A nanobody against a helical patch of 4a-hydroxytetrahydrobiopterin dehydratase

An arginine stands out from a helix of the target, 4a-hydroxytetrahydrobiopterin dehydratase from Actinocrinis sp., amid acidic and hydrophobic neighbours. The binder is a 122-residue nanobody, numbered sequentially along its chain. All structures and outcomes here are computed predictions, not laboratory measurements.

Target sequence: MAERAPLDHRTVEHLLGSLEGWTREGDTIRRVYQADDFPGAIHLVNVVAVLAEQARHHPDIDIRWRTLTFTLSTHDAGDKVTMADIRLAEQINDAISTQPAAR

Starting binder: QVQLQESGGGLVQAGGSLRLSCAASGNIGITLFMGWYRQAPGKEREFVAGIYLGGYIHYADSVKGRFTISRDNAKNTVYLQMNSLKPEDTAVYYCAVKLIGASSGVPSKSYWGQGTQVTVSS

A model of the two together, with the target as the first chain:
């Protein structure tokens, strides 16, 4: 179970070292991902929705055509990054690496 | 920890049908993917069909319209119904499952069955 205590920025930067594609944006972490096409982007959003519901923790998701931006922070931790955010970011990366190959 | 058991392979005449089953046991957790790959002698293992988290189903072009993948969540079992079989479908068929890592810092992991032989005679 991921801890929901706020992490300081040094700890977040350290943990990001093993999180491909994620960067710290103030008190959030963020990943921009471009799918091969729009149906692929929507498929990934649906996978992430299942993961988020299972974790009871949800990203902000911005969808611009086939470009997705995932933003994570924890509201009940003062809108700071927690281990819940880090864990979900790991799972989002696993979802990205499990997508059907483009033609 | 997770074990996959395939069944349903065998010898069949061209134009015939077979149904493969893959039962998963152990601590399954969250499943990103369940599906089937195949490997013919002297060839690389290739994707056949898969069910992804969220319910999306994908087929290789070579089997589209002939093969149907399905899942029984209660039994943790995935099936491959293979119709209109051709000699070029001859291969060892492998069940594959990819699971989310159990804890933070643990990567997702793929598990493979031992394989079941499908032979389609002309």
């Amino acid at each position: 179970m991921a801890e929901r205590a706020p992490l300081d920025h040094r700890t977040v930067e350290h943990l990001l070292g093993s999180l491909e594609g994620w960067t710290r944006e103030g008190d959030t972490i963020r990943r921009v991902y471009q799918a091969d096409d729009f149906p692929g982007a929507i498929h990934l959003v649906n996978v992430v929705a299942v993961l988020a519901e299972q974790a009871r923790h949800h990203p902000d998701i911005d969808i611009r055509w086939r470009t997705l931006t995932f933003t994570l922070s924890t509201h009940d931790a003062g809108d700071k990054v927690t281990m819940a955010d880090i864990r979900l970011a790991e799972q989002i990366n696993d979802a990205i690496s499990t997508q059907p190959a483009a033609r | 920890q997770v074990q996959l058991q395939e069944s349903g392979g065998g010898l069949v005449q061209a134009g015939g049908s077979l149904r493969l089953s893959c039962a998963a046991s152990g601590n399954i957790g969250i499943t990103l993917f369940m599906g089937w790959y195949r490997q013919a002698p002297g060839k690389e293992r290739e994707f056949v069909a898969g069910i992804y988290l969220g319910g999306y189903i994908h087929y290789a072009d070579s089997v589209k319209g002939r093969f149907t993948i399905s899942r029984d969540n209660a039994k943790n079992t995935v099936y491959l119904q293979m119709n209109s079989l051709k000699p070029e479908d001859t291969a060892v068929y492998y069940c594959a499952v990819k699971l989310i890592g159990a804890s933070s810092g643990v990567p997702s992991k793929s598990y493979w069955g031992q394989g079941t032989q499908v032979t389609v005679s002309s």

The binder's CDR3 loop meets that arginine, Arg87, and the target's stretch from Glu90 to Thr98. CDR1 and CDR2 cover adjoining surface, including the target's His43 to Gln54. Every swap is in the binder, and each mutant is compared with the template, the best design so far.

Q: Phe33 in CDR1 grazes the target's Thr98, and Gly54 in CDR2 grazes its Val50. Is binding predicted to be better with Phe33→Leu and Gly54→Leu together?

A: No, far worse. The mutant has no reliable modelled placement on the target, and this pairing cannot show which swap is responsible.

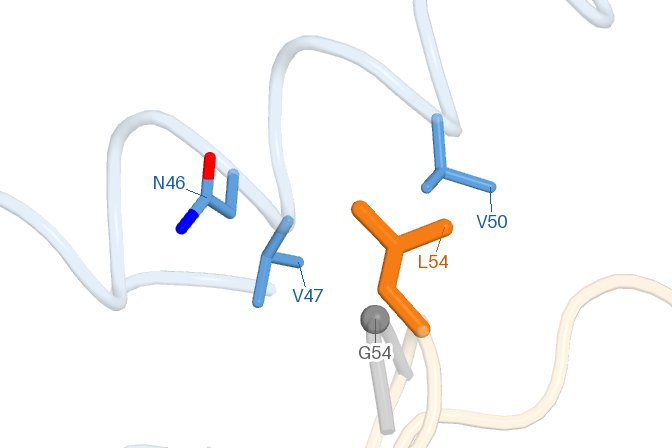
Gly54→Leu overlaid on the template's pose near target Asn46, Val47 and Val50, with the old side chain gray, the new one orange and target residues blue. Throughout, dashed lines are the polar contacts of just the one model drawn; the description keeps to bonds found in a majority of the models.

Q: Ser108 in CDR3 rests against the target's Asp94. What is the predicted impact of Ser108→Ala on binding strength?

A: It falls sharply, leaving no dependable binding arrangement. Alanine removes only a hydroxyl, and the contacts do not explain so large an effect.

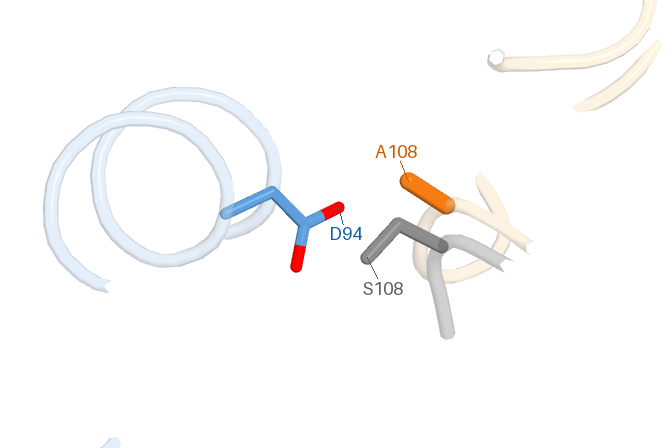
Ser108→Ala overlaid on the template's pose beside target Asp94.

Q: Ile100 in CDR3 lies against the target's Leu51, Gln91 and Asp94. Which way does Ile100→Leu shift predicted affinity?

A: Neither way, so the template stays. Leucine keeps Gln91 and Asp94 but loses Leu51, while the binder's Leu32 loses Asp94. A similarly sized hydrophobic side chain apparently serves about as well.

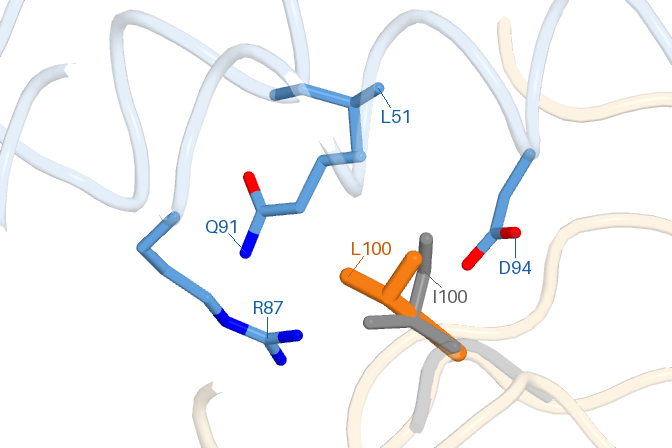
Ile100→Leu among target Leu51, Arg87, Gln91 and Asp94.

Q: Does Phe33→Leu alone, at that light contact with the target's Thr98, favour or disfavour predicted binding?

A: It strongly disfavours it, and no convincing complex emerges. The Gly54 swap is therefore not needed for such a drop, though the faint Thr98 contact hardly accounts for it.

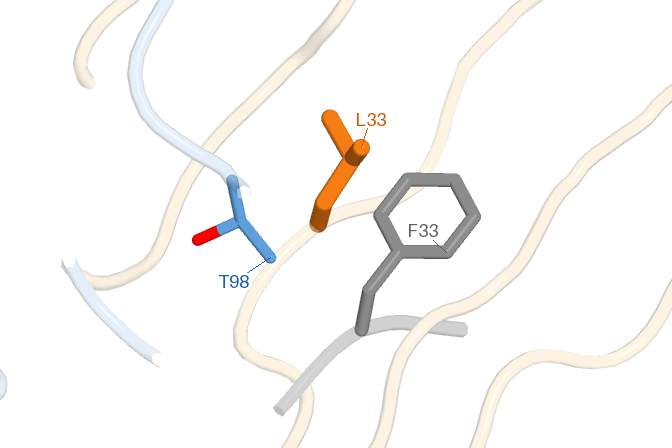
Phe33→Leu near target Thr98.

Q: Lys98 in CDR3 hydrogen-bonds to the target's Ser97 and Thr98 and leans on the latter. Would you expect Lys98→Arg to destabilise the complex?

A: Yes, severely, in the prediction. The binder's position becomes uncertain. Arginine keeps the charge, so its broader tip may be awkward in this particular template.

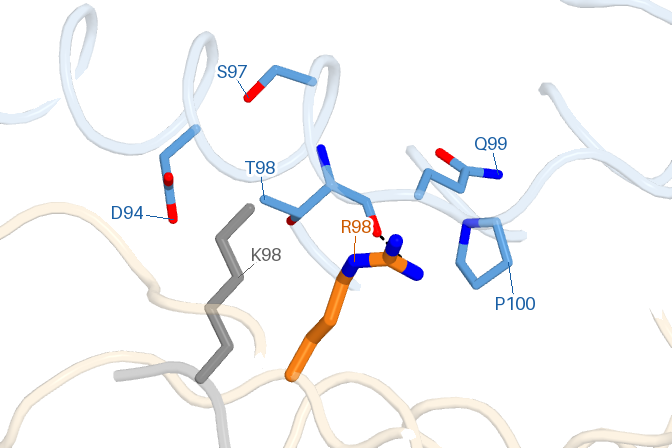
Lys98→Arg near target Asp94, Ser97 and Thr98.

Q: Is binding predicted to be better with Phe33→Gln, where the ring brushes the target's Thr98?

A: No, much worse, with no trustworthy placement. A flexible amide may give the neighbouring loops less support than the ring does.

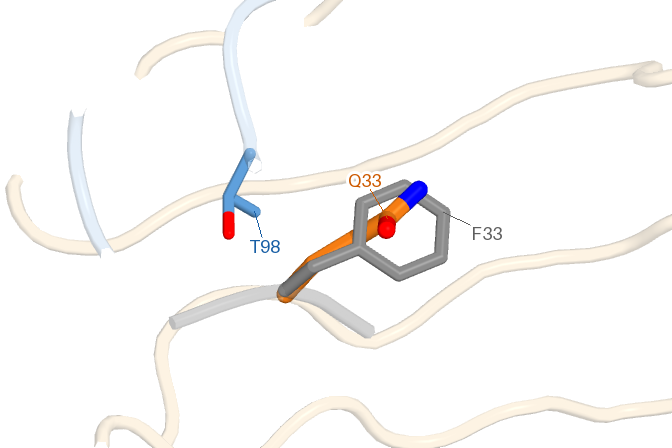
Phe33→Gln overlaid on the template's pose near target Thr98.

Q: How does Ser108→Leu, at the serine touching the target's Asp94, affect predicted binding strength?

A: It decreases greatly, and the complex is poorly defined. Leucine could crowd the aspartate, but bulk cannot be the whole story, since alanine also fares badly in this template.

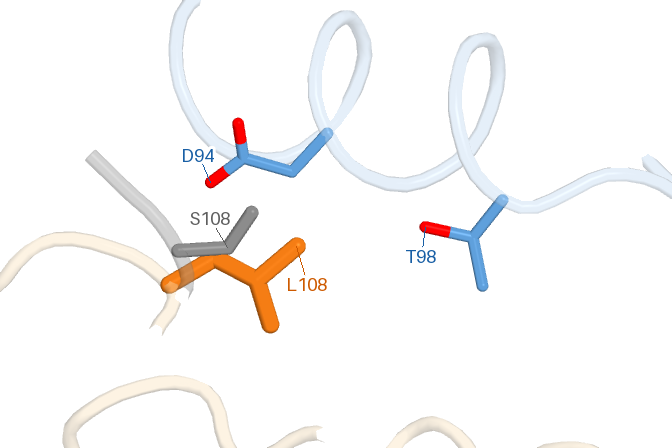
Ser108→Leu overlaid on the template's pose near target Asp94 and Thr98.

Q: Ser104 in CDR3 hydrogen-bonds to the target's Glu90. In which direction does Ser104→Asn move predicted affinity?

A: Steeply downward, with no settled binding mode. Asparagine can also donate hydrogen bonds, so polarity alone does not seem to satisfy this spot.

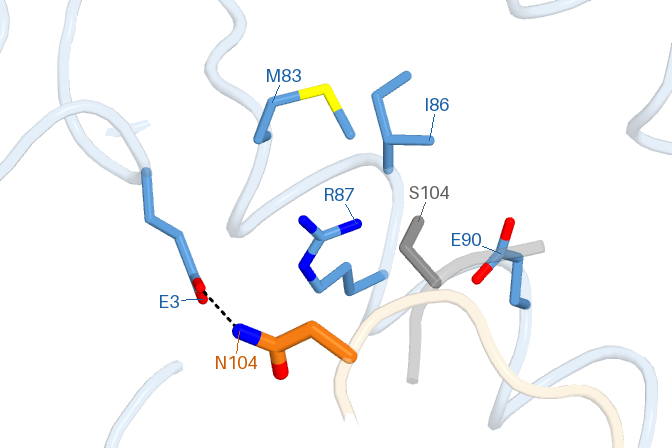
Ser104→Asn near target Met83, Ile86, Arg87 and Glu90.

Q: The backbone of Gly101 in CDR3 hydrogen-bonds to the target's Arg87. Does Gly101→Asn help or hinder predicted binding?

A: It hinders it greatly, and the binder finds no clear seat. Glycine may allow a bend or close approach that a side chain obstructs.

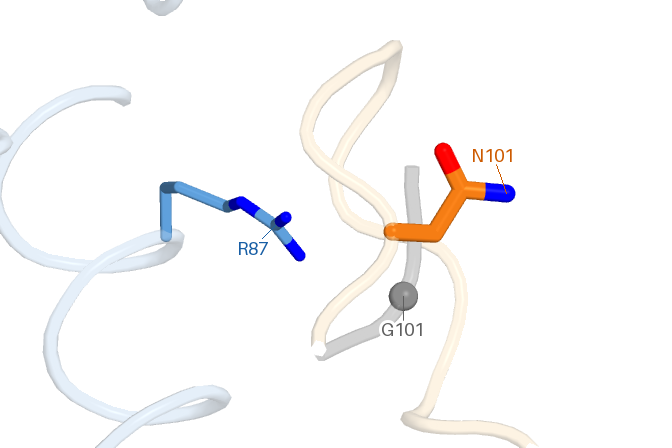
Gly101→Asn overlaid on the template's pose beside target Arg87.

Q: Would you expect Ile100→His, where isoleucine meets the target's Leu51, Gln91 and Asp94, to destabilise the complex?

A: Yes, predicted stability plunges, and no reliable arrangement remains. A flat, polar ring probably fits this spot less well than isoleucine or leucine.

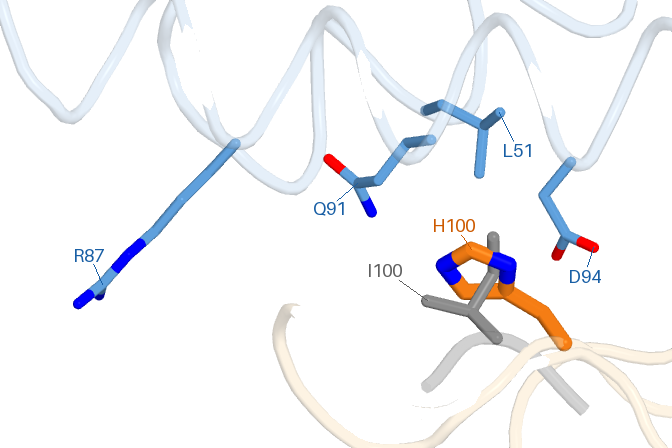
Ile100→His among target Leu51, Arg87, Gln91 and Asp94.

Q: Does Gly101→Tyr, at the backbone link to the target's Arg87, improve predicted binding?

A: No, it is far worse, with the placement unresolved. An aromatic ring can stack on arginine, but here it may simply lack room.

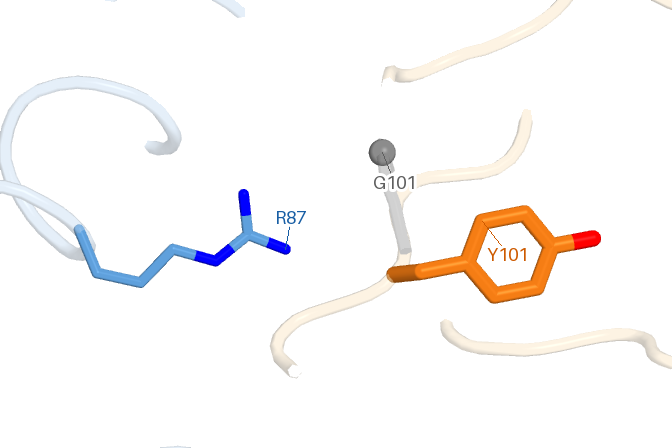
Gly101→Tyr overlaid on the template's pose beside target Arg87.

Q: Ile30 in CDR1 sits against the target's Gln54. What does Ile30→Arg do to predicted binding strength?

A: It decreases. Arg30 hydrogen-bonds to Gln54 but brings positive charge near the target's Arg87, and repulsion may outweigh the new bond. Other contacts reshuffle: the binder's Tyr52 and Ser108 gain hydrogen bonds, while its Leu53 loses the target's Val47 and its Lys98 loses the bond to Thr98.

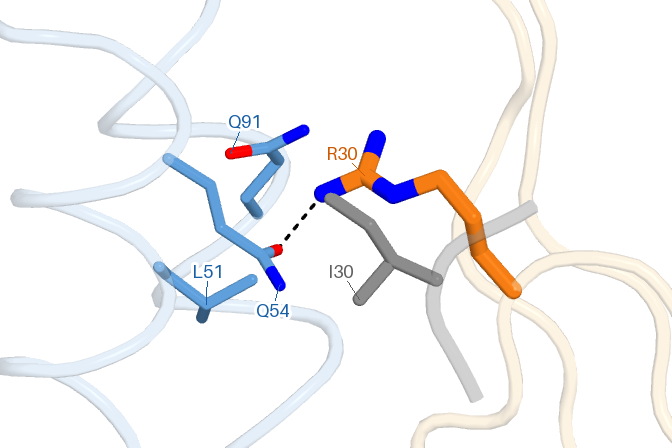
Ile30→Arg near target Leu51, Gln54 and Gln91.

Q: Which way does Gly101→Leu, at the glycine bonded to the target's Arg87, shift predicted affinity?

A: Far downward, without a credible complex. Amide, aromatic and aliphatic replacements all fare alike, suggesting that the lack of a side chain is what matters.

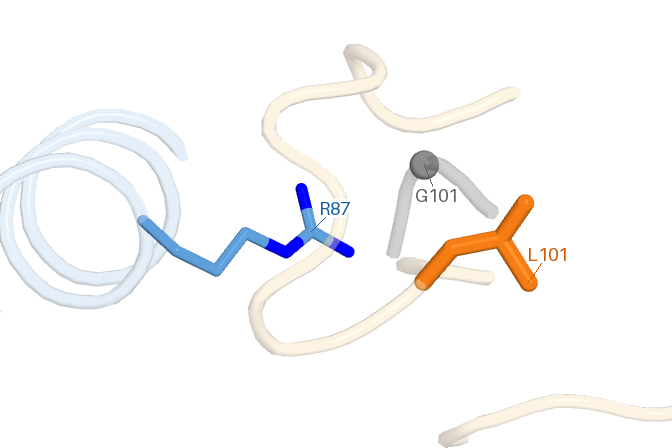
Gly101→Leu overlaid on the template's pose beside target Arg87.

Q: Does Ser104→Ile, at the serine hydrogen-bonded to the target's Glu90, favour or disfavour predicted binding?

A: It favours it, and this mutant becomes the template. The hydrogen bond goes, but Ile104 nestles against the target's Met83, Ile86 and Arg87. Covering that greasy surface is probably worth more than an exposed polar bond, and asparagine is poorly suited to the job.

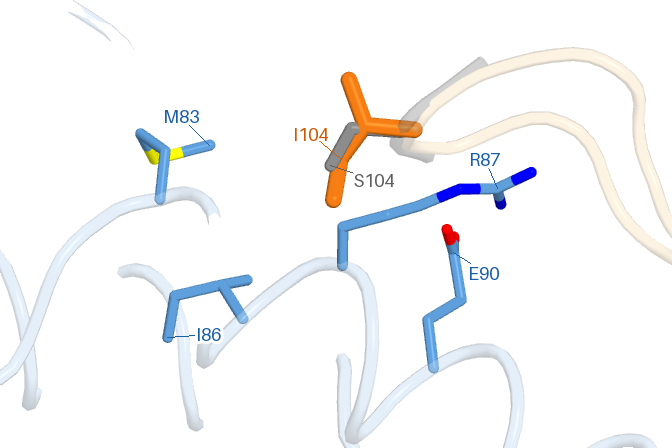
Ser104→Ile against target Met83, Ile86, Arg87 and Glu90.

Q: His58 in CDR2 rests on the target's Pro100. Would you expect His58→Asp to destabilise the complex?

A: No, the complex is predicted to be stabilised, and Asp58 joins Ile104 in the template. Aspartate only skims Pro100, so packing does not explain the gain. Attraction to the target's Arg103, further along that loop, is a possibility.

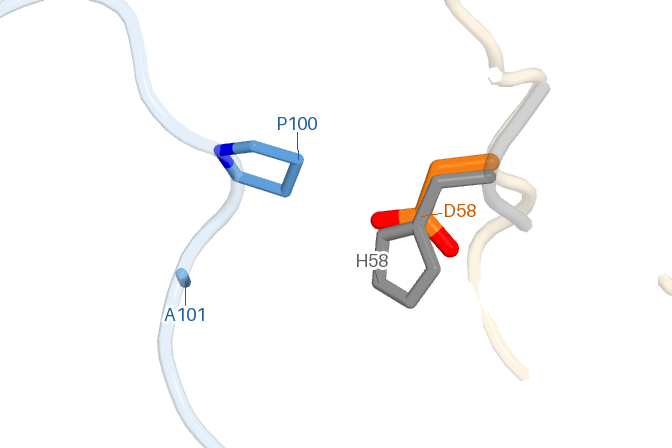
His58→Asp near target Pro100 and Ala101.

Q: Lys98 still hydrogen-bonds to the target's Ser97 and Thr98, and Ser108 touches its Asp94. Is binding predicted to be better with Lys98→Arg and Ser108→Ala together?

A: Yes, better, and both enter the template. Arg98 keeps lysine's contacts, while the backbones of Ala108 and Gly101 gain hydrogen bonds to the target's Asp94. Ile104 trades the target's Ile86 for Glu90. CDR3 seems to settle more snugly, but neither swap can take the credit. Each alone does badly in the starting binder, so the pairing, the changed template or both may matter.

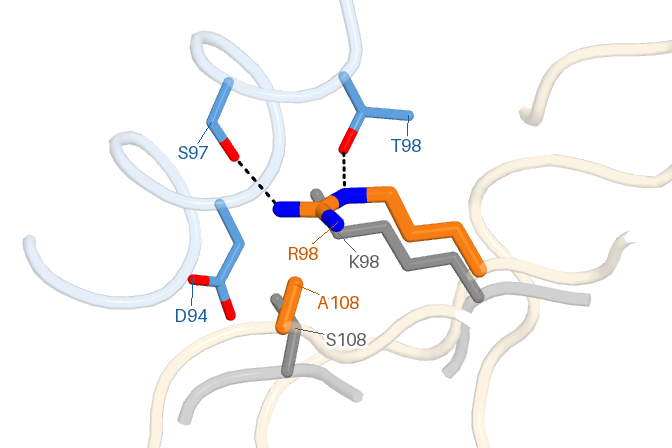
Lys98→Arg and Ser108→Ala near target Asp94, Ser97 and Thr98.

Q: Leu32 in CDR1 lies against the target's Asp94 and Thr98. What is the predicted impact of Leu32→Tyr on binding strength?

A: It drops heavily, and the template keeps leucine. Tyr32 touches the target's Val47, Ala95 and Thr98, but the binder's Arg98 loses its bonds to Ser97 and Thr98, and its Tyr52 comes off Thr98. The larger ring probably wedges these neighbours away.

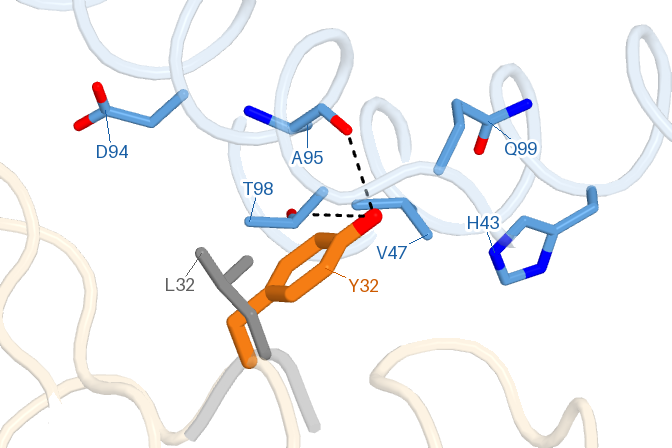
Leu32→Tyr among target Val47, Asp94, Ala95 and Thr98.

Q: Phe33 still just reaches the target's Thr98. In which direction does Phe33→Leu move this template's predicted affinity?

A: Neither direction, so it is not adopted. Leu33 sits against Thr98. The same swap is very costly in the starting binder, which suggests that better anchoring elsewhere makes the ring dispensable.

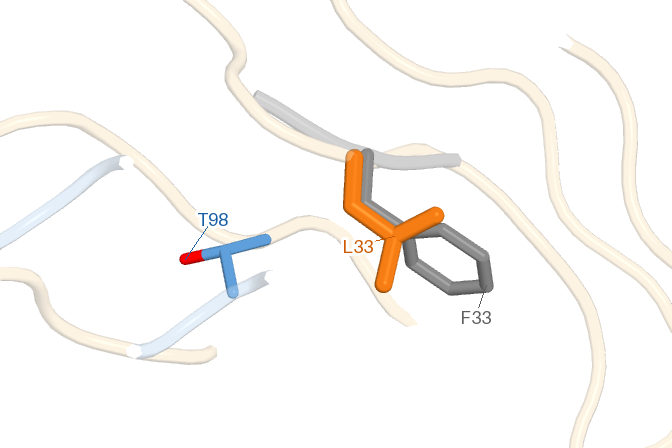
Phe33→Leu beside target Thr98.

The best design carries His58→Asp, Lys98→Arg, Ser104→Ile and Ser108→Ala. It is predicted to bind far better than the starting nanobody, with a well-defined modelled interface.

Final binder: QVQLQESGGGLVQAGGSLRLSCAASGNIGITLFMGWYRQAPGKEREFVAGIYLGGYIDYADSVKGRFTISRDNAKNTVYLQMNSLKPEDTAVYYCAVRLIGASIGVPAKSYWGQGTQVTVSS

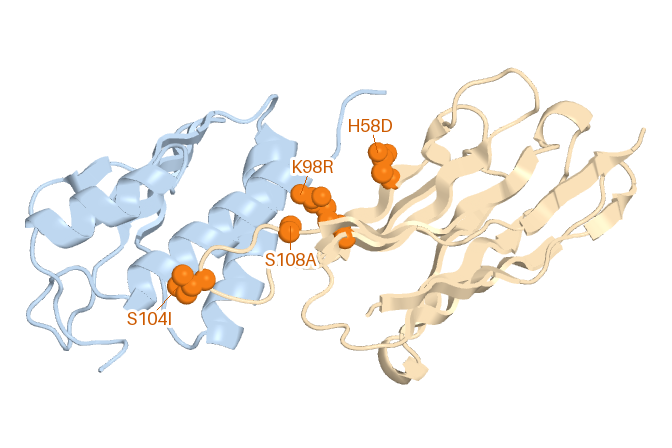
The whole final complex, with the target pale blue, the binder pale orange and the side chains that differ from the start as orange spheres.

For this target, the predictions favour a CDR3 whose backbone hydrogen-bonds to the target's Arg87, Glu90 and Asp94. Within that loop they favour glycine at 101, isoleucine or leucine at 100, and hydrophobic isoleucine at 104 over the target's Met83. Arg98, bonded to the target's Ser97 and Thr98, and small Ala108 are supported only as a pair, with Ile104 and Asp58 present.

Around this core, the binder's Ile30 and Leu53 cover the target's Leu51, its Leu32 fits against Asp94 and Thr98, and its Tyr52 and Tyr56 rest on His43 and Pro100. Acidic side chains appear to suit the edge: in the final model, the binder's Asp58 and framework Asp61 form salt bridges with the target's Arg103, although the binder's like-charged Lys64 is also close.

The predictions argue against giving binder position 101 a side chain, and against histidine at 100, asparagine at 104, leucine at 108, tyrosine at 32, or arginine at 30 near the target's Arg87. Phenylalanine is the safer choice at 33, where tolerance depends on the rest of the binder.